# Mutations at a nanobody's interface with a RidA family protein

Target, a RidA family protein: MITRYGSGARMSLAVSYRGLFETAGIVAEDLQQDVQGQLRQALSVIDGLMVQANVGKAQLTRVQMWLADYRHFDLVNEVYDAWLQGCAKPVRACVGADLGAGYLVEVQVFAVCTGCPDSL

Starting nanobody (VHH): QVKLQQSGGGLVQPGGSLRLSCAASESTFNINSKGWYRQAPGNQRELVATIIGLGYKFYADSVKGRFTISRDNAKNTVYLQMNNLEPGDTAVYYCNLGGFDDGNEPYEYWGQGTQVTVSS

Here is the predicted structure of the unmutated complex.
């Protein structure tokens, strides 16, 4: 059974199945923010999805990040490191990409979810 | 620490409307998920509507087009506007706020519950 979180007309923001949890690529809603502000917003959405799925940050296995401008790498790391402070770190890829107008950062996460709703 | 006070339920005829309110005792800036759940006698608690991040809103299929979730951050309050109510909407409605503490464990706060009864 697949549990869906934040289902819309085109996609879900997250799914869980067979003890696995994953999100869509998540971006900020307020694009007037700088890259760190946009990242905090994207991570706040991811936190909400993880809470709904009962997934702790120590259960993260992979984080994928896309930056519109790779020169922001160190600024992004400041926010990212604080977000995961005190927990075991997932694998990560952080690369440059064309994200479209106004988007500075996009994040996708993956986790093990032993506390997810039972598929039966 | 955070306490949730619900109001706005009651008895209504089919086709009627009710607005539920849920006021938090403190600022909800670190709350990443806001939602409404309901539980009818003999059933499991089910998600009705949720706000994630700054404004992503999601609804159970059974209430789409009839219910609207909203928030007023200045009042630390979450609302559920319920229109065109049906007998199947009869349940105790609970508000739920969730996030992460300074560590990496999810937490949730639940309201006391508000009875909604739609009588034929």
């Amino acid at each position: 059974m697949i549990t869906r979180y934040g289902s819309g007309a085109r996609m879900s923001l997250a799914v869980s199945y067979r003890g696995l949890f994953e999100t869509a690529g998540i971006v900020a809603e307020d694009l007037q923010q700088d890259v760190q502000g946009q990242l905090r917003q994207a991570l706040s959405v991811i936190d909400g999805l993880m809470v709904q799925a009962n997934v702790g940050k120590a259960q993260l296995t992979r984080v994928q990040m896309w930056l519109a401008d790779y020169r922001h790498f160190d600024l992004v790391n400041e926010v990212y490191d604080a977000w995961l402070q005190g927990c075991a770190k997932p694998v990560r890829a952080c690369v440059g990409a064309d994200l479209g107008a106004g988007y500075l950062v996009e994040v996708q996460v993956f986790a093990v979810c032993t506390g997810c709703p039972d598929s039966l | 620490q955070v306490k949730l006070q619900q109001s706005g339920g009651g008895l209504v005829q089919p086709g009627g409307s009710l607005r539920l309110s849920c006021a938090a005792s403190e600022s909800t800036f670190n709350i990443n998920s806001k939602g409404w759940y309901r539980q009818a006698p003999g059933n499991q608690r089910e998600l009705v509507a949720t706000i994630i991040g700054l404004g992503y809103k999601f609804y159970a299929d059974s209430v789409k087009g009839r219910f609207t979730i909203s928030r007023d951050n200045a009042k630390n309050t979450v609302y559920l506007q319920m229109n065109n109510l049906e007998p199947g909407d009869t349940a105790v409605y609970y508000c739920n706020l969730g996030g992460f503490d300074d560590g990496n464990e999810p937490y949730e706060y639940w309201g006391q519950g508000t009875q909604v009864t739609v009588s034929s």

The site centers on a target helix that presents Q41, S44, V45, D47, G48, L49, M50, V51 and Q52. Around it lie the strand residue L13, loop residues such as G6, E29 and C87, and the stretch from N54 to A58. Numbering runs sequentially along each chain and follows no antibody scheme.

All structures and binding changes here are computed, not measured: they reflect how a structure prediction model rates each variant's interface. Each variant is built on and compared with the reference, the best design so far.

## L54N+N104E

What happens when CDR2's L54 turns polar and CDR3's N104 turns acidic?

The variant is a much poorer predicted binder. In the starting design, L54 rests on target Q41, while N104 lies against target K57 and C87 and forms a backbone-to-backbone hydrogen bond with K57. The variant has no reliable pose, so its new contacts are unknown.

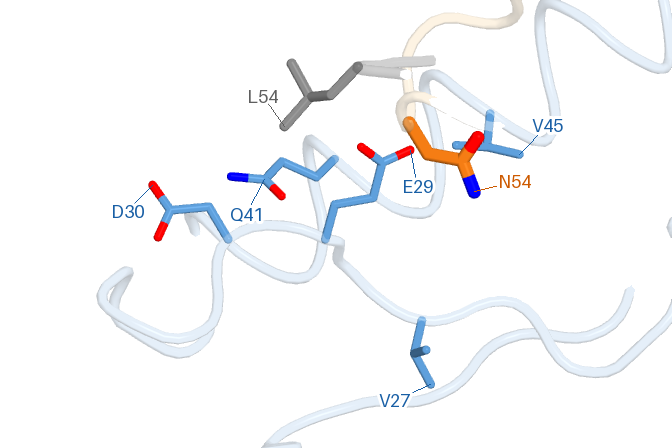
L54N overlaid on the earlier pose, with the old side chain gray, the new one orange and target residues, including E29 and Q41, blue. Each close-up shows one of several predicted models, with close polar atoms joined by dashes; the discussion ignores those that don't recur across predictions.

## N32E+Y56R

How does the binder fare with glutamate in CDR1 and arginine in CDR2?

Predicted binding is far poorer. Binder N32 originally hydrogen-bonds to target S44 and touches D47, and Y56 covers target L13, E29 and V45. Glutamate may be repelled by D47, but no dependable pose is available to support that inference.

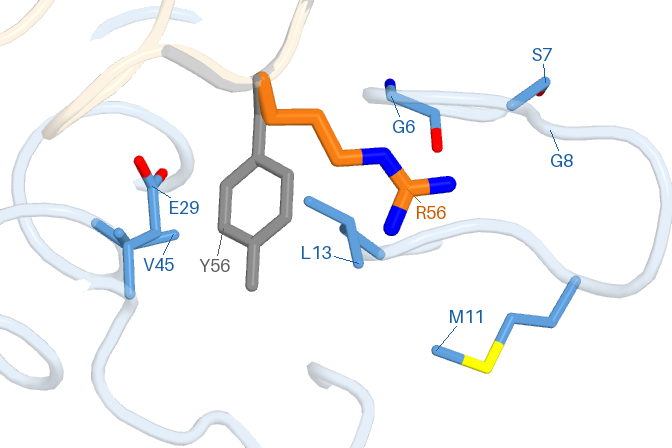
Y56R overlaid on the earlier pose, near target L13, E29 and V45.

## F58N+N104S

What do smaller, polar side chains do at CDR2 position 58 and CDR3 position 104?

They give a poorer predicted binder, with an uncertain pose. The F58 ring sits against target G6 and L13, a nonpolar patch that asparagine probably covers less well. Shortening N104, beside target K57 and C87, has an effect that cannot be separated out.

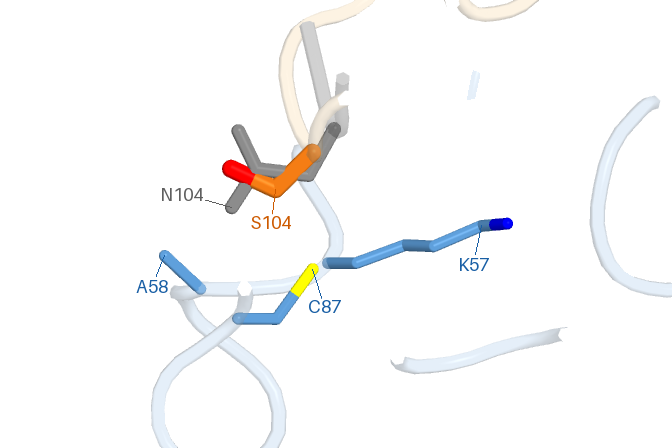
N104S with target K57, A58 and C87.

## G99L

What follows from giving CDR3's G99 a leucine side chain?

This is a better predicted binder, and it becomes the reference. Glycine and leucine both only graze target V51, so the contacts do not explain the gain. Leucine allows fewer backbone conformations and might steady the loop.

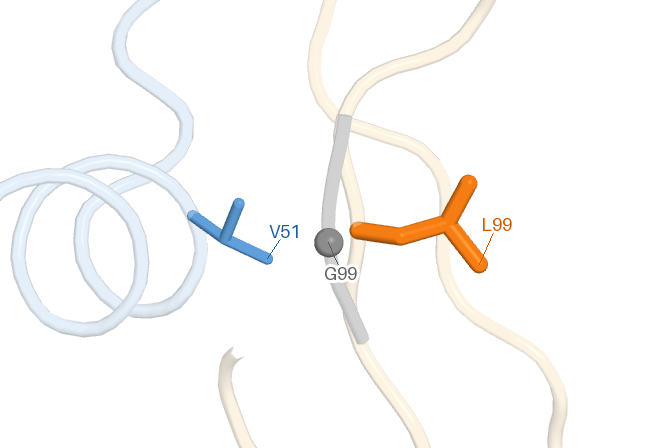
G99L with target V51.

## G55S+Y56R

How does CDR2 take serine and arginine side by side?

The result is a much poorer predicted binder that cannot be placed with confidence. In the reference, the G55 backbone hydrogen-bonds to target E29, and Y56 leans on E29 and V45. Glycine may permit a turn that serine strains, though this pair does not isolate it.

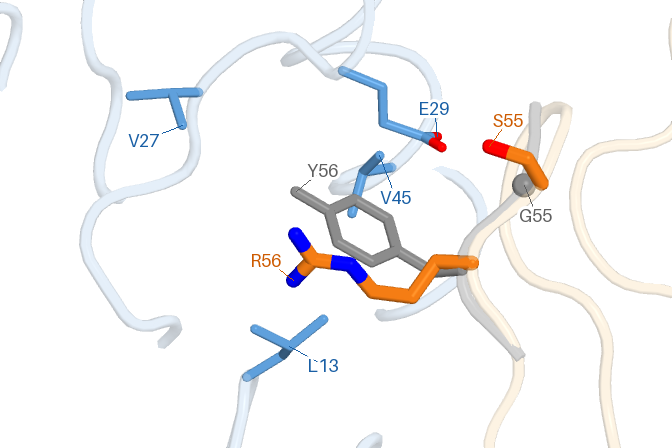
G55S+Y56R overlaid on the earlier pose, near target L13, V27, E29 and V45.

## S33R+E108V

What if CDR1's S33 grows to arginine while CDR3's E108 becomes valine?

A far poorer predicted binder results, with no trustworthy pose. Beforehand, S33 hydrogen-bonds to target Q52 and E108 just brushes target V51. Arginine may be too long for a position so close to the helix.

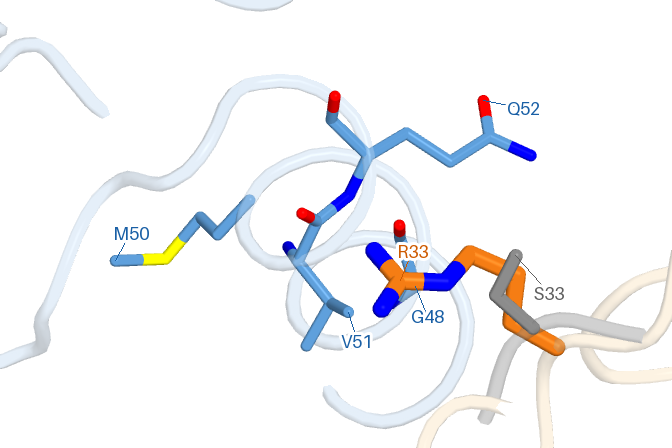
S33R overlaid on the earlier pose, near target G48, V51 and Q52.

## T50N+G98F

What comes of asparagine at CDR2 position 50 and phenylalanine at CDR3 position 98?

Together they make a much poorer predicted binder. Binder T50 also hydrogen-bonds to target Q52, while G98 scarcely reaches V51. Altered bonding geometry or crowding by the ring could be responsible, but the pose is too uncertain to tell.

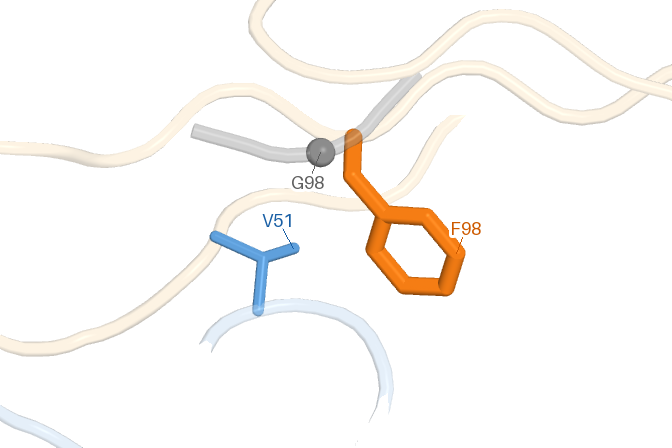
G98F with target V51.

## N32K+N104G

How do lysine in CDR1 and glycine in CDR3 compare with the asparagines they replace?

The variant is a better predicted binder, and both mutations join G99L in the reference. Where N32 simply touches target D47, K32 forms a salt bridge with it and also reaches V51.

G104 keeps the backbone bond to target K57 but gives up asparagine's packing against K57 and C87 and its hydrogen bond to the target Q85 backbone. Binder F100 also leaves target G56. The new charge pair plausibly outweighs these losses, although glycine's flexibility may contribute too.

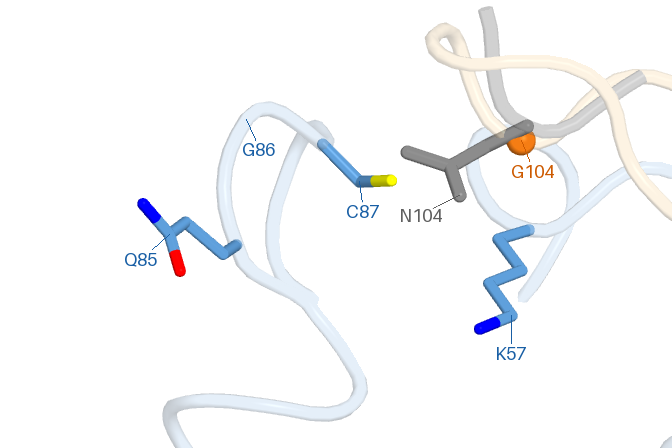
N104G with target K57, Q85, G86 and C87.

## Y107V+E108Q

What is the effect of trimming a ring and removing a charge at the end of CDR3?

Predicted binding is better, and both mutations are carried forward. Neither old residue holds a steady contact with the target, nor does V107, but Q108 hydrogen-bonds to the backbone of target V51. Glutamine's amide can donate a hydrogen bond where glutamate's carboxylate cannot. That may explain the gain, though valine could act indirectly.

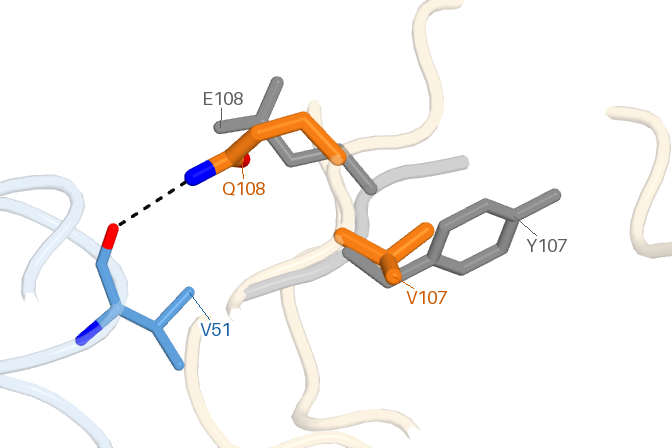
Y107V+E108Q with target V51.

## L54R+F100P

What happens with arginine at CDR2 position 54 and proline at CDR3 position 100?

This variant is a far poorer predicted binder. R54 keeps the backbone bond to target E29 and adds a salt bridge with D30. However, F100 spans target D47, M50, V51 and K57, whereas proline meets only V51. The bond from G104 to target K57 disappears, as does K32's contact with V51. The new salt bridge apparently cannot compensate for a disturbed CDR3.

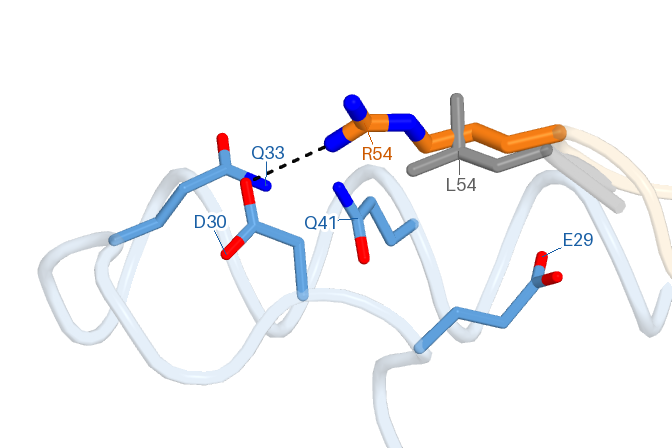
L54R with target E29, D30, Q33 and Q41.

## I52Q+L99F

How does a polar residue at CDR2 position 52 combine with a ring at CDR3 position 99?

The combination is a much poorer predicted binder. I52 nestles against target G48 and L49, and glutamine retains only G48. Binder S33 loses its bond to target Q52, and L54 lets go of E29. Since F99, like leucine, hardly meets V51, lost hydrophobic packing at position 52 is the likelier cause.

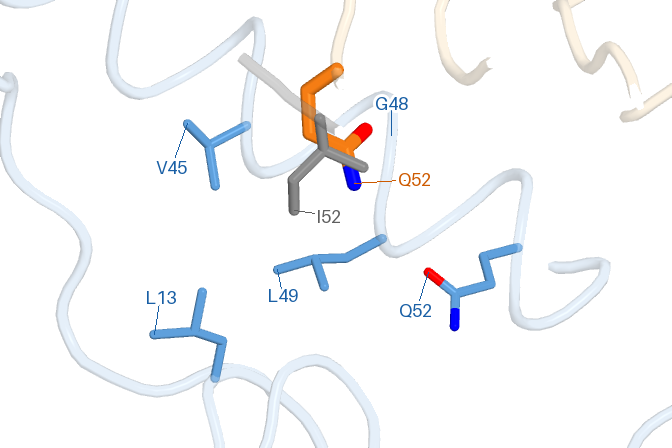
Binder I52Q with target V45, G48, L49 and Q52.

## S33I+F100Q

What if CDR1's S33 becomes hydrophobic and CDR3's F100 becomes polar?

Predicted binding is about the same, and the reference stays. I33 trades the hydrogen bond to target Q52 for packing against G48, V51 and Q52, and T50 loses its Q52 bond too. Q100 hydrogen-bonds to target D47 and still touches V51, but no longer M50 or K57. Gains and losses may roughly cancel.

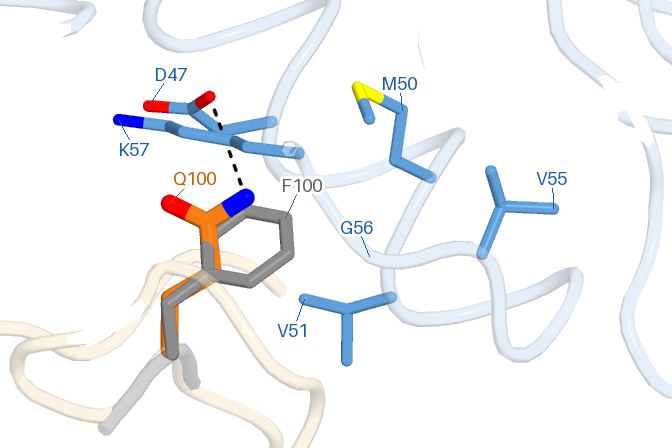
F100Q with target D47, M50, V51 and K57.

## I52T+G103R

Where do threonine in CDR2 and arginine in CDR3 leave the design?

They leave it a far poorer predicted binder. T52 abandons target G48 and L49 to hydrogen-bond with S44. Binder L54 and G55 lose their backbone bonds to E29, while L54 and Y56 find new partners in target S44 and Q41. Position 103 barely reaches target C87 either way. This suggests that I52 holds CDR2 in register, and that the new polar contacts are a poor substitute.

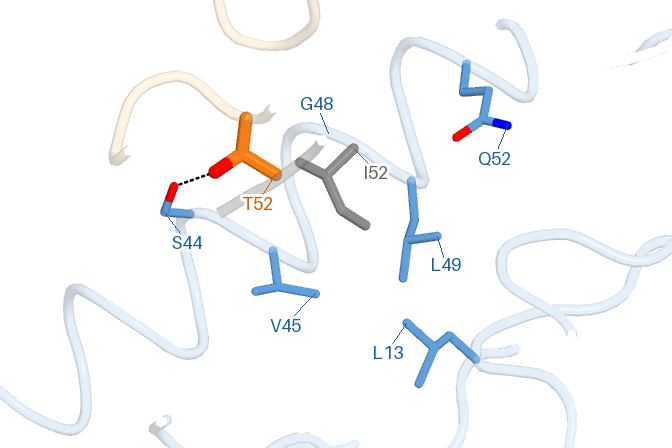
I52T with target S44, V45, G48 and L49.

## S33T+F100N

How do threonine at CDR1 position 33 and asparagine at CDR3 position 100 perform?

The pair yields a poorer predicted binder. T33 touches target G48 and Q52 without serine's hydrogen bond. N100 only skims D47, V51 and K57, and binder K32 slips off V51. Asparagine may be too short to cover a surface that phenylalanine, and partly glutamine, can reach.

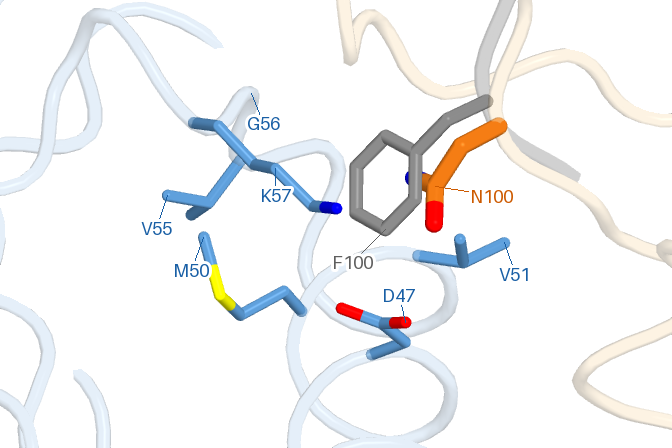
F100N with target D47, M50, V51 and K57.

## G53R+F58Y

What does CDR2 make of an added arginine and an added hydroxyl?

Predicted binding becomes much poorer. Y58 keeps phenylalanine's contacts with target G6 and L13. G53 lies at the fringe of target E29, S44 and V45, whereas R53 presses on S44. Meanwhile L54 loses target E29 and S33 loses its bond to Q52. Arginine's bulk may displace the loop, though the hydroxyl could also matter.

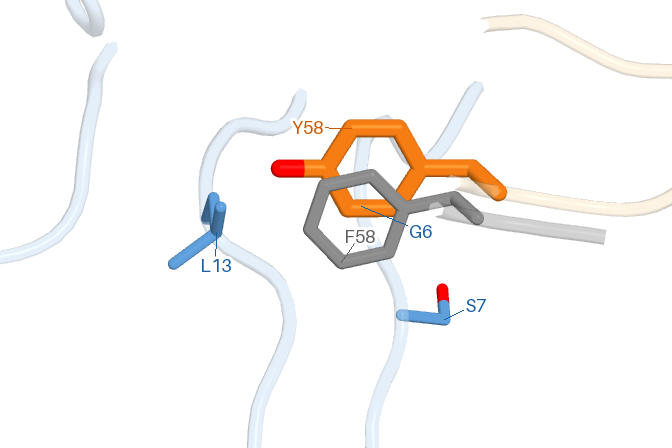
F58Y with target G6, S7 and L13.

## Y56R

What does arginine at CDR2 position 56 do alone?

It gives a comparable predicted binder and is not kept. R56 stays against target E29 but gives up L13 and V45, and G55's backbone bond to E29 is lost. Attraction to the acidic E29 may compensate, although no salt bridge appears. The result points to N32E and G55S as the trouble in the earlier Y56R pairs, with the caveat that those had different references.

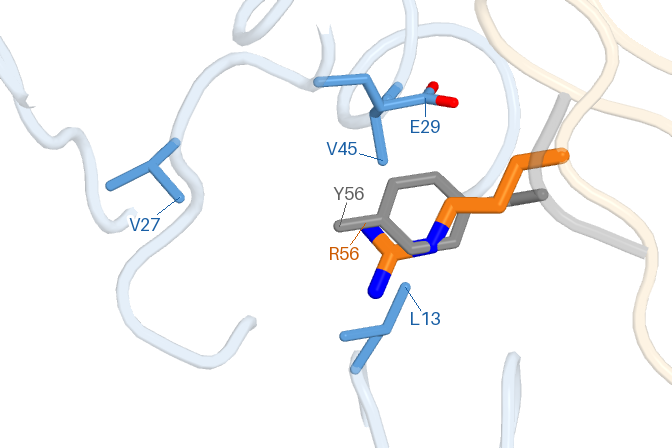
Y56R with target L13, V27, E29 and V45.

## S33N

What changes when CDR1's S33 exchanges its hydroxyl for an amide?

Predicted binding hardly moves, so serine remains. N33 preserves the hydrogen bond to target Q52, touches G48 and bonds to its backbone, but binder T50 loses its own bond to Q52. The polar network seems to rearrange without net benefit.

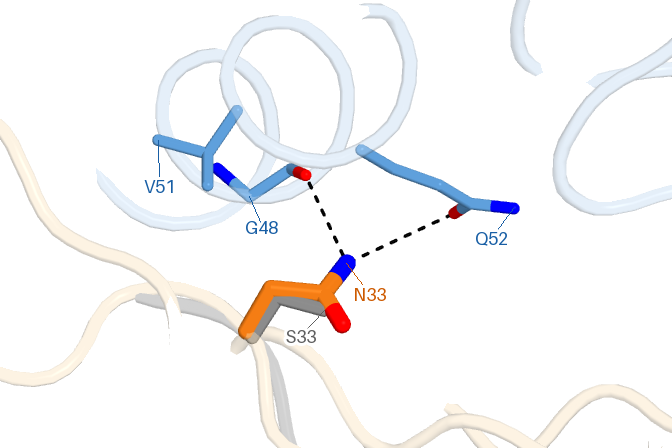
S33N with target G48, V51 and Q52.

## L99K+P106D

How does CDR3 respond to charges at positions 99 and 106?

The variant is a much poorer predicted binder. P106 lies along target N54, V55 and G56, while aspartate holds only N54. K99, like leucine, is at the edge of V51. Further away, S33 and T50 lose their bonds to target Q52, and G55 its bond to E29. Proline's rigidity, leucine's nonpolar bulk or both may help seat the whole binder.

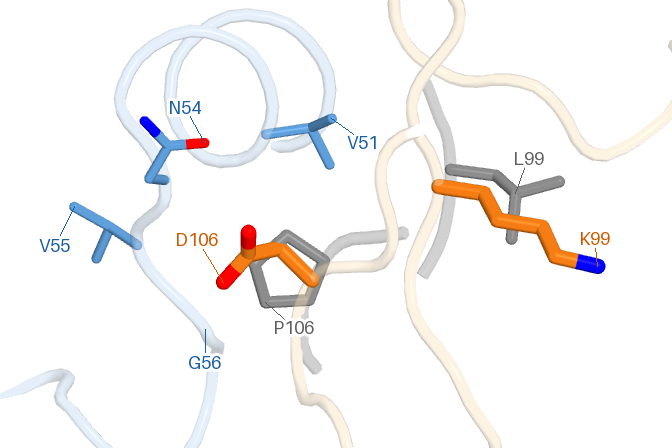
L99K+P106D with target V51, N54, V55 and G56.

## K32N+G104N

What happens when the original asparagines return to CDR1 and CDR3?

The reversal makes a poorer predicted binder. N32 touches target D47 but lacks the salt bridge and the V51 contact, and Y56 leaves target L13. N104 regains its contacts with target K57, C87 and Q85, which apparently do not make up the difference. This agrees with the forward change, again without separating the two positions.

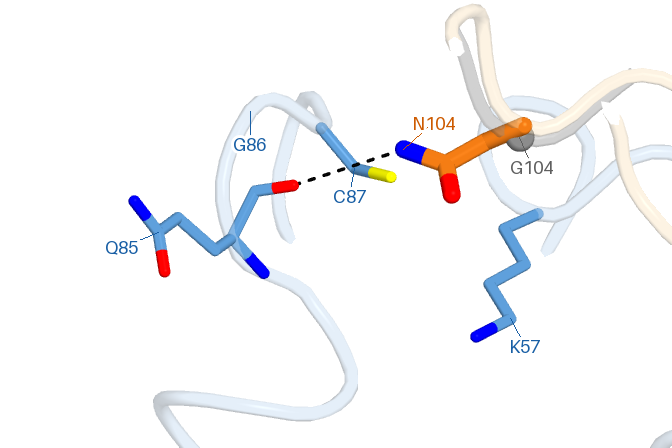
G104N with target K57, Q85, G86 and C87.

## N32K+G99L+N104G+Y107V+E108Q

The best design overall carries these mutations. It is a far better predicted binder than the start, and its interface is modelled with confidence.

Final sequence: QVKLQQSGGGLVQPGGSLRLSCAASESTFNIKSKGWYRQAPGNQRELVATIIGLGYKFYADSVKGRFTISRDNAKNTVYLQMNNLEPGDTAVYYCNLGLFDDGGEPVQYWGQGTQVTVSS

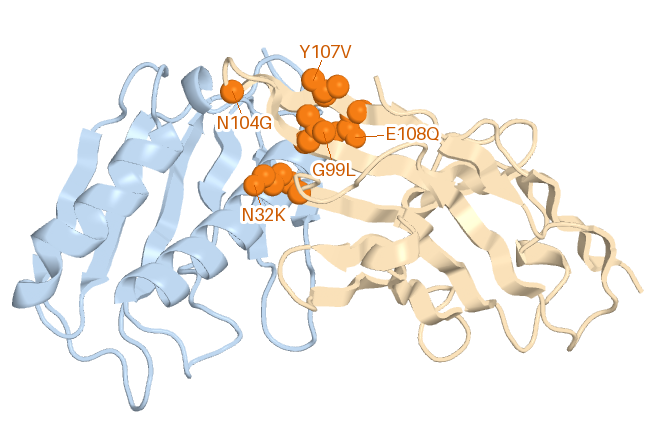
The final complex, with the target pale blue, the binder pale orange and side chains that differ from the start as orange spheres.

## What this target wants from a binder

Along the target helix, the predictions favor nonpolar packing flanked by matched polar groups. Binder I52 covers target G48 and L49, and F100 spans D47, M50, V51 and K57. Lysine at position 32 pairs with target D47, the small polar S33 and T50 bond to target Q52, and glutamine at 108 reaches the V51 backbone.

Around the helix, they favor preserving loop shape. Binder L54 and G55 offer their backbones to target E29, G104 does so to K57, P106 lies along target N54 to G56, and an aromatic ring at 58 covers G6 and L13. Leucine is preferred to glycine at 99 despite little contact. There is some latitude for asparagine at 33 and arginine at 56.

Mostly on the evidence of paired mutations, the predictions disfavor polar residues at binder position 52, an acid at 32 or 106, proline or asparagine at 100, arginine at 33, and larger residues in place of glycines 53, 55 and 98.